The target is a GCN5 family acetyltransferase from Bacillales, or possibly one domain of it. The site addressed here combines the face of a helix with neighbouring loops and strand residues, and the binder is an 84-residue helical miniprotein.

Target sequence: MIILETERLFLRQYKEEDMSSLYSIFSDSETMKYYPSPFSFEQTQNWIKRNQERYQEDGYGLWGICLKENNELIGDCGLVKQKVDGRTEVEIGYHIDKMYWSKGFASEAAKGCKEYGFYQLGLNKLISIINPRNIPSIRVAEKIGFTKEKESFIFNKSHYIYSGSKDT

Starting binder sequence: DEELKKRFDELMDRMEKFIREAEAEGEVDEEEYRELAEEAEEVMEEFEDSGMSSKYFDEFMQFQMAYQSLLEVAERIMKEKAEQ

Structure prediction before any mutation:
Amino acid sequence: MIILETERLFLRQYKEEDMSSLYSIFSDSETMKYYPSPFSFEQTQNWIKRNQERYQEDGYGLWGICLKENNELIGDCGLVKQKVDGRTEVEIGYHIDKMYWSKGFASEAAKGCKEYGFYQLGLNKLISIINPRNIPSIRVAEKIGFTKEKESFIFNKSHYIYSGSKDT
Amino acid sequence: DEELKKRFDELMDRMEKFIREAEAEGEVDEEEYRELAEEAEEVMEEFEDSGMSSKYFDEFMQFQMAYQSLLEVAERIMKEKAEQ
Repeated sequence: MIILETERLFLRQYKEEDMSSLYSIFSDSETMKYYPSPFSFEQTQNWIKRNQERYQEDGYGLWGICLKENNELIGDCGLVKQKVDGRTEVEIGYHIDKMYWSKGFASEAAKGCKEYGFYQLGLNKLISIINPRNIPSIRVAEKIGFTKEKESFIFNKSHYIYSGSKDT
Repeated sequence: DEELKKRFDELMDRMEKFIREAEAEGEVDEEEYRELAEEAEEVMEEFEDSGMSSKYFDEFMQFQMAYQSLLEVAERIMKEKAEQ
């Protein structure tokens, strides 16, 4: 099921058939630099399963990013509930295959998810939780109109919280 | 299973406390650090072997991130102290 489209991309719910393509992306150490380690086969399966559960529970989750030109899965992007400083927020998260970096795909997908969250789901605020050393993700947040709201201690490490509201 | 989840949650709290204290003091109790790291690794292995890493997927990912932070902070502080 297609959730949204952008100029070059469409985002759709994960299918079990996405396993081999997603594992190729998630098992790469460079792509998964800000995780403790690249995902194993089983962790990738659990990631797909967890997002399918989110679709049922929340009505959103991380969606597969596909190129319109050839239907190739190049990563994921979507919306996830997160607890930050005792409050439930909705985060925009994404992963892009390193082969497709520096082409504006992350910003394009994130902007699409932001607009979907605000105008299709009726959400009023969205955030990004970003490792301070992850400069590319900071730039994506800025490109989609988010600003640094605060720093929060999450999972025993400081993170930047970038945020945006529907009318800004 | 219930017992393992309790150990998991307690260890998460212990790692957080350890990191906070080590950063505030600028020192690491190396014996306590090694015990914590070993216990965390053991619990993670038991979680994977029992299928709890799938059942509690989000929590397990959070634990792994906290464990990585434990290693990074402790190793950094010990290295800085050794260079003084």

The target helix presents Asn46, Trp47, Arg50 and Arg54. One loop supplies Tyr35, Pro36 and Phe39, and another supplies Phe155 and Asn156, followed by Lys157. The binder initially meets them mainly through its third helix. All structures and outcomes described here are computed, not measured. Each mutant is made from, and compared with, the best design up to that point, called the working design.

## Mutant 1: E2K

The predicted outcome for E2K, relative to the starting design, is a draw. Binder position 2 lies in the first helix, where neither glutamate nor lysine keeps contact with the target, so the charge reversal has no evident partner. The mutation is set aside.

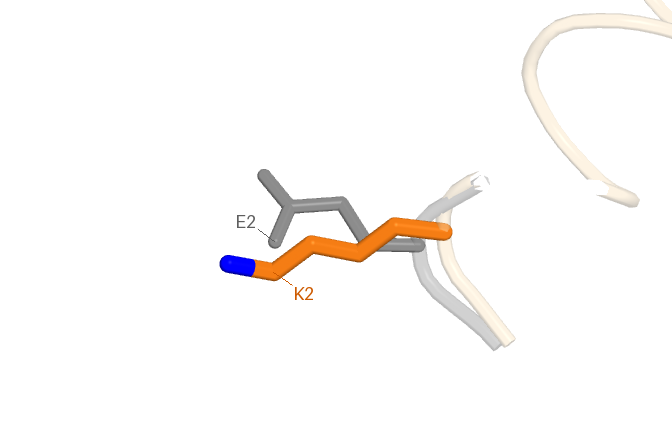
E2K has no target residue near enough to draw; close-ups show old side chains in gray, new ones in orange and target residues in blue. Each close-up shows one of several predicted models, with close polar atoms joined by dashes; the text counts only contacts that most of the models share.

## Mutant 2: F57L

For F57L, predicted binding is lower. Phe57, in the binder's third helix, rests against the target's Asn46, Trp47 and Arg50, whereas the leucine mutant cannot be placed reliably. A flat aromatic ring probably suits the tryptophan and arginine surfaces better than a smaller, branched side chain. Phe57 stays.

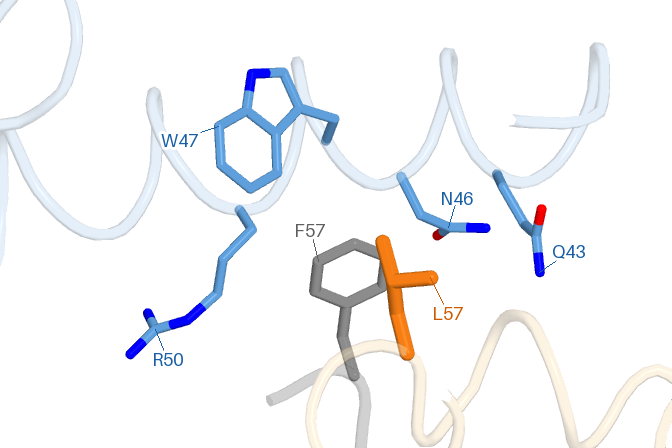
F57L beside target Gln43, Asn46, Trp47 and Arg50.

## Mutant 3: M65F

After M65F, the computed affinity is higher. Met65, also in the third helix, packs against the target's Pro36 and Phe155; phenylalanine keeps both and reaches Tyr35 as well. A rigid ring plausibly fills this aromatic and proline surface more completely. Nearby, binder Gln62 loses its packing against Phe155, and binder Ser69 shifts its hydrogen bond from the backbone of Phe155 to that of Asn156. This mutant becomes the working design.

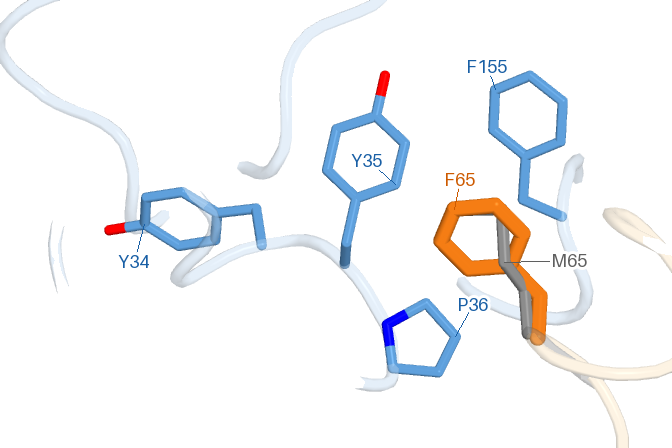
M65F among target Tyr34, Tyr35, Pro36 and Phe155.

## Mutant 4: E16D, F57Y, Q68A, S69W

The modelled interaction of the E16D, F57Y, Q68A and S69W mutant loses much of its strength. No dependable arrangement emerges. Previously, binder Glu16 grazed the target's Asn156, Phe57 lay against the target helix, Gln68 met Pro36, and Ser69 bonded to the Asn156 backbone. Tryptophan may be too bulky for the serine's place, but the four effects cannot be separated. All are discarded.

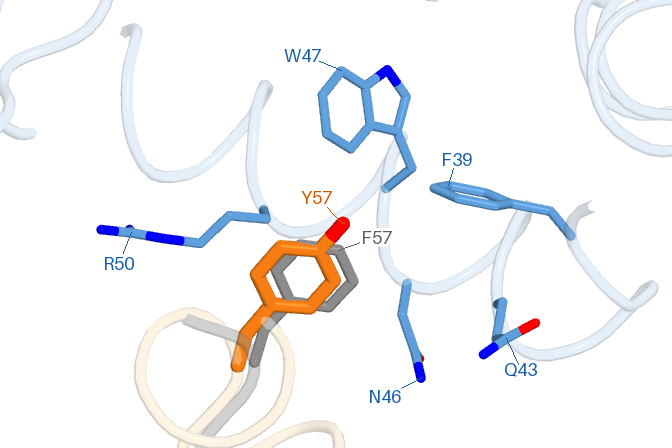
F57Y with target Phe39, Gln43, Asn46, Trp47 and Arg50.

## Mutant 5: I19V, S54L, F57Y, D58Q

The predicted result of I19V, S54L, F57Y and D58Q together is a large loss, and the binder's position becomes uncertain. In the working design, Ile19 brushes the target's Asn156, Ser54 hydrogen-bonds to Asn46 and Lys49, and Asp58 forms salt bridges with Arg50 and Arg54. Neutral glutamine cannot supply that charge pairing. Tyrosine at 57 again accompanies a steep decline, though it is never tested alone. None is kept.

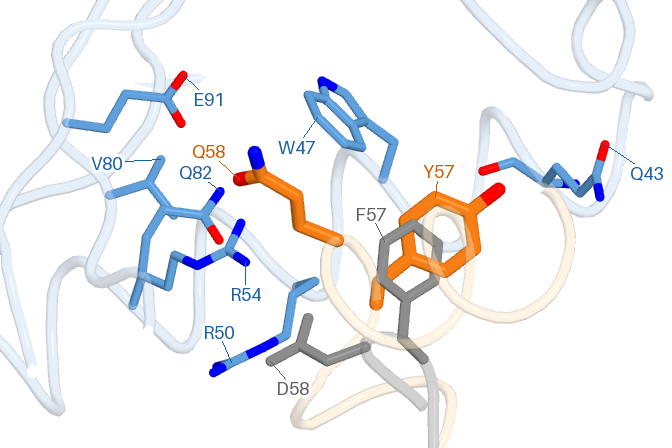
F57Y and D58Q with target Gln43, Trp47, Arg50, Arg54, Val80, Gln82 and Glu91.

## Mutant 6: E16Q

For E16Q, computed binding holds steady. Both side chains, on the binder's first helix, only skim the target's Asn156, so the negative charge appears to matter little here. Glu16 is retained.

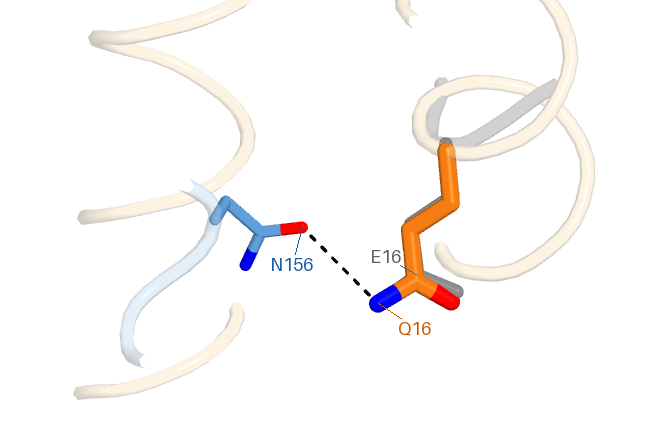
E16Q next to target Asn156.

## Mutant 7: D58E, M61D, Q62R, F65W

After D58E, M61D, Q62R and F65W, the expected affinity is far lower, and the complex cannot be modelled with confidence. The mutations alter the binder's link from Asp58 to the two target arginines, the slight contact of Gln62 with Asn156, and the packing of Met61 and Phe65 on the Tyr35 loop. Placing aspartate where Met61 meets Tyr35 and Phe39 is a plausible cost, since burying a charge is unfavorable, but no single cause is isolated. The set is rejected.

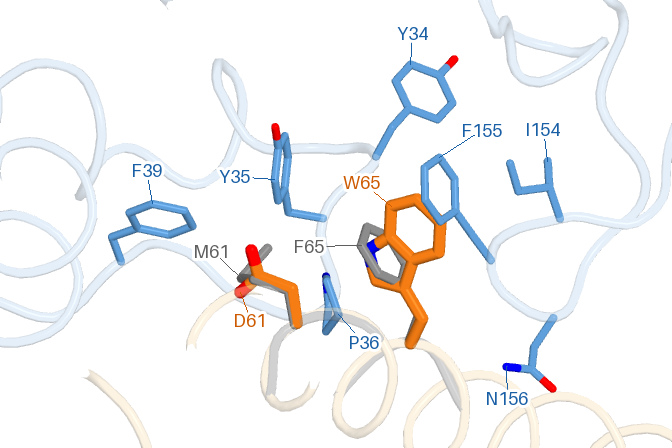
F65W and M61D, laid onto the earlier design's pose, with target Tyr34, Tyr35, Pro36, Phe39, Ile154, Phe155 and Asn156.

## Mutant 8: S54G

The interaction made by the S54G mutant is predicted to gain strength. Ser54, in the loop before the binder's third helix, hydrogen-bonds to the target's Asn46 and Lys49, while glycine makes only marginal contact with Asn46. The contacts therefore do not explain the gain; glycine may permit a more comfortable backbone conformation. S54G joins the working design.

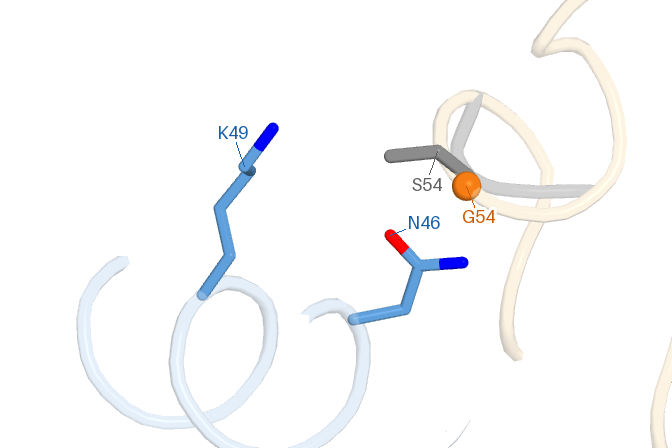
S54G near target Asn46 and Lys49.

## Mutant 9: F65V

The computed outcome for F65V, against the working design, is a heavy loss. Valine still meets the target's Pro36 and Phe155 but falls short of Tyr35, and renewed packing of binder Gln62 on Phe155 does not compensate. Hydrophobicity alone seems insufficient here, and valine's β-branching is also less suited to a helix. Phe65 remains.

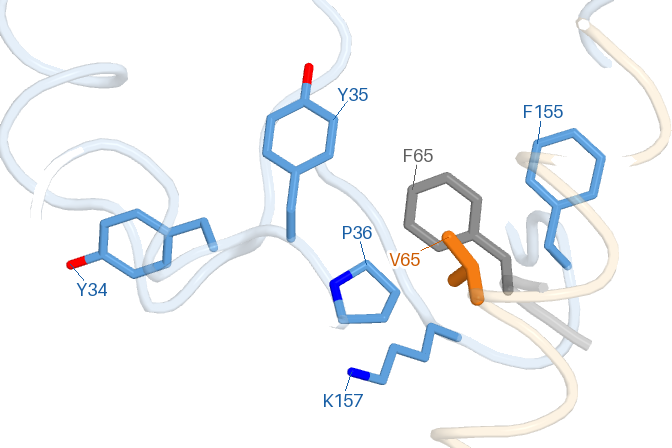
F65V with target Tyr34, Tyr35, Pro36, Phe155 and Lys157.

## Mutant 10: E23K, S53A, Q68S, V73L

For E23K, S53A, Q68S and V73L combined, predicted binding is higher. Lys23, in the binder's first helix, packs against the target's Phe153, where glutamate had no lasting contact; its long hydrocarbon stem may suit the ring. Ser68 keeps the contact with Pro36 but gives up glutamine's hydrogen bond to Lys157. Loop residue Ala53 grazes only Asn46, where serine also grazed target Glu42, and position 73 stays clear of the target. All four are carried forward, with the credit unassigned.

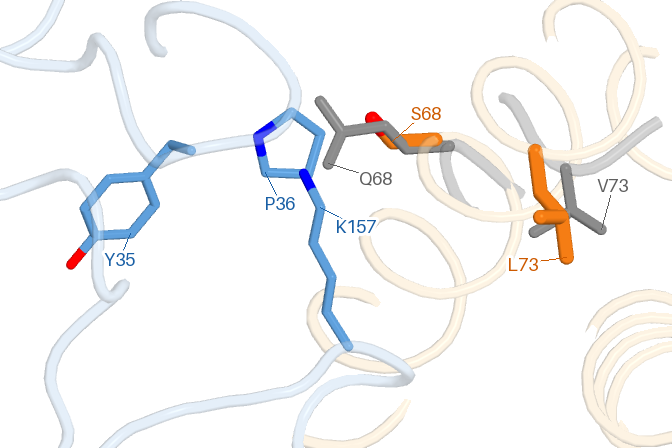
Q68S and V73L with target Tyr35, Pro36 and Lys157.

## Mutant 11: I19Y, E48I, A66P, E72P

After I19Y, E48I, A66P and E72P, the modelled affinity is much lower, with no trustworthy binding geometry. Beforehand, binder Ile19 and Ala66 pack against the target's Asn156, Glu48 lies at the fringe near target Glu42, and Glu72 pairs with Lys157. Proline lacks the backbone NH that helical hydrogen bonding uses, so two prolines could well distort the third helix, although the other mutations may contribute. The working design is unchanged.

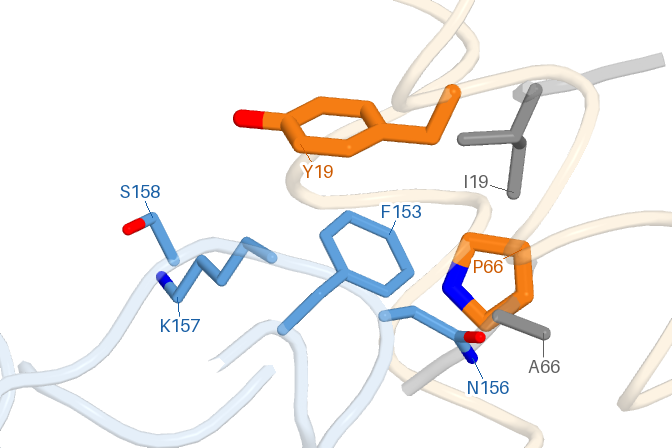
I19Y and A66P with target Phe153, Asn156, Lys157 and Ser158.

## Mutant 12: E42R

The E42R mutant keeps about the predicted strength of the working design. This Glu42 belongs to the binder's second helix, and neither it nor the arginine engages the target, consistent with the indifference to charge. The mutation is not adopted.

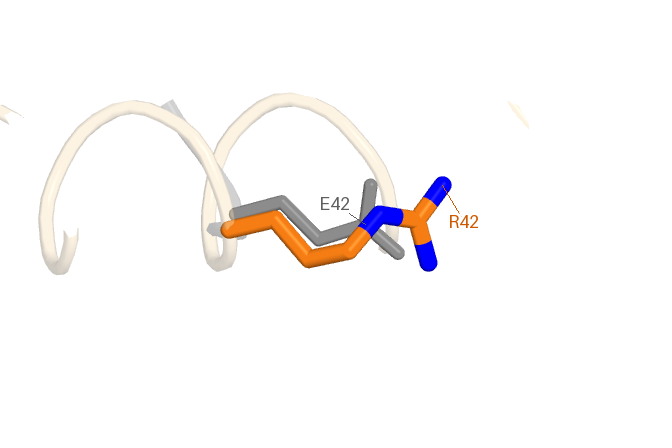
E42R, with no target residue within drawing range.

## Mutant 13: E16S, M61I, S69N, E72S

The expected outcome for E16S, M61I, S69N and E72S is a loss. Binder Ile61 holds the target's Phe39 but not Tyr35, Ser72 forfeits the salt bridge to Lys157, and Lys23 leaves Phe153. Other contacts appear: Ser16 hydrogen-bonds to Asn156, and Phe57 reaches Phe39 and Gln43. Asn69 bonds to the backbone of Phe155 instead of Asn156, while packing on Asn156 and Lys157. These additions apparently fail to repay the lost packing and charge pairing, and the set is dropped.

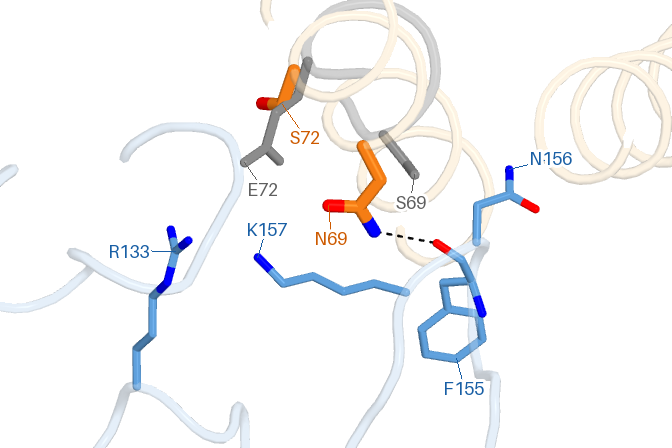
S69N and E72S with target Arg133, Phe155, Asn156 and Lys157.

## Mutant 14: K23M, Q64L, L70M, R76E

For K23M, Q64L, L70M and R76E, computed binding rises. Binder Met23 preserves the contact with the target's Phe153 without carrying a charge. Leu64 stays against Pro36 but loses glutamine's hydrogen bond to Gln43. Positions 70 and 76, later in the third helix, make no regular target contact before or after. Nonpolar side chains may better match the two nonpolar partners, though neither is tested separately. All four enter the working design.

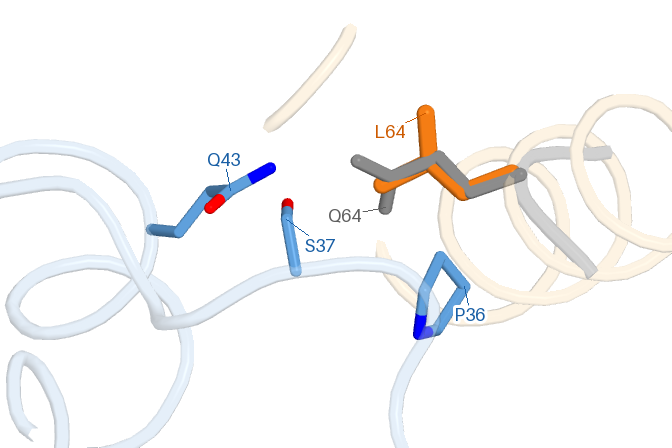
Q64L beside target Pro36, Ser37 and Gln43.

## Mutant 15: D58W

After D58W, the predicted affinity is far lower. Binder Asp58 packs against the target's Arg50 and forms salt bridges with Arg50 and Arg54; tryptophan abandons both and meets Phe155 instead. A new salt bridge between binder Glu72 and target Arg133 does not rescue the mutant. This single mutation suggests that the arginine pair favors a compact, acidic partner, and Asp58 is kept.

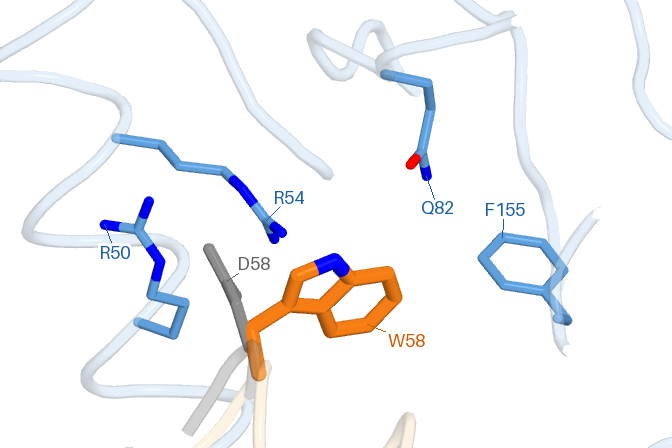
D58W with target Arg50, Arg54, Gln82 and Phe155.

## Mutant 16: F65S

The modelled interaction of the F65S mutant loses strength. Serine trades the ring's packing on the target's Tyr35, Pro36 and Phe155 for a hydrogen bond to the Phe155 backbone, and binder Met61 also loses Tyr35. That bond may explain why the decline is milder than with valine, although the working design has since changed. Phenylalanine is retained.

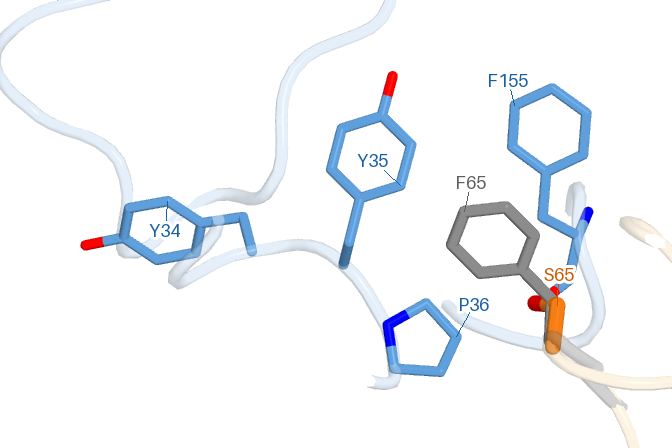
F65S among target Tyr34, Tyr35, Pro36 and Phe155.

## Mutant 17: M70L

The predicted outcome for M70L is essentially no change. Neither residue at this binder position maintains a target contact. Because the mutation reverses L70M, the gain in mutant 14 probably arises among its other three mutations. Met70 stays.

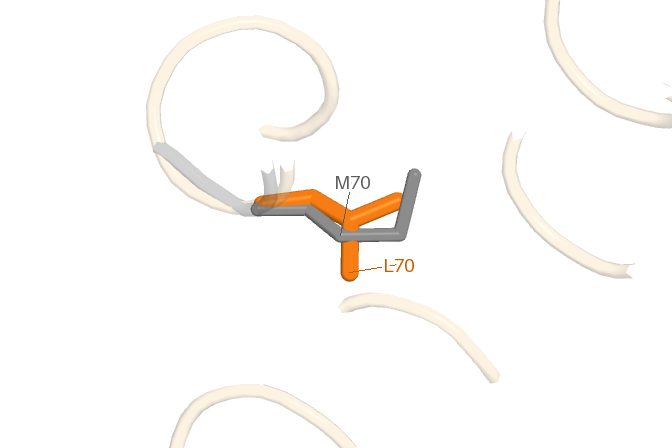
M70L, with no target residue close enough to show.

## The final design and what the target favors

The best design overall is mutant 14, which has a confidently modelled interface and is predicted to bind far better than the start. It carries E23M, S53A, S54G, Q64L, M65F, Q68S, L70M, V73L and R76E.

Final binder sequence: DEELKKRFDELMDRMEKFIREAMAEGEVDEEEYRELAEEAEEVMEEFEDSGMAGKYFDEFMQFLFAYSSMLELAEEIMKEKAEQ

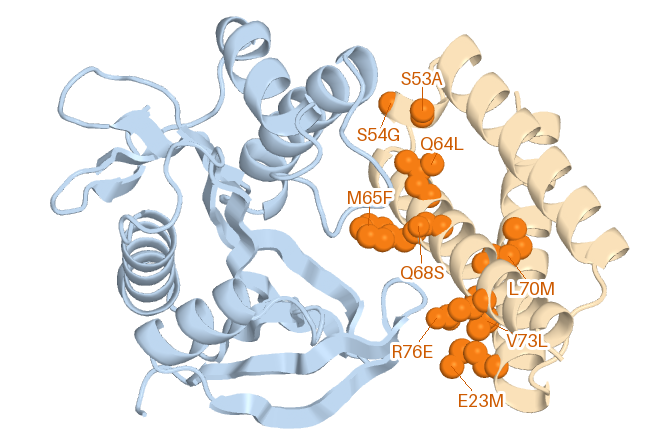
The final complex, with the target in pale blue, the binder in pale orange and side chains that differ from the start as orange spheres.

The predictions favor a binder whose third helix carries the interface through three well-supported positions: phenylalanine at 57 against the target's Asn46, Trp47 and Arg50, aspartate at 58 facing Arg50 and Arg54, and phenylalanine at 65 spanning Tyr35, Pro36 and Phe155. They also favor glycine at loop position 54.

Evidence from combined mutations is less certain. It supports a long nonpolar residue at 61 against Tyr35 and Phe39, nonpolar side chains at 64 and 23 against Pro36 and Phe153, a small hydrogen-bonding residue at 69 for the Asn156 backbone, and an acid at 72 for Lys157. Binder positions 2, 16, 42 and 70 tolerate the single mutations tried.

The predictions argue against shrinking either phenylalanine or replacing Asp58 with a bulky neutral residue and, more tentatively, against charge at 61 or proline in the third helix. On this target, an added hydrogen bond appears to be a poor exchange for aromatic packing.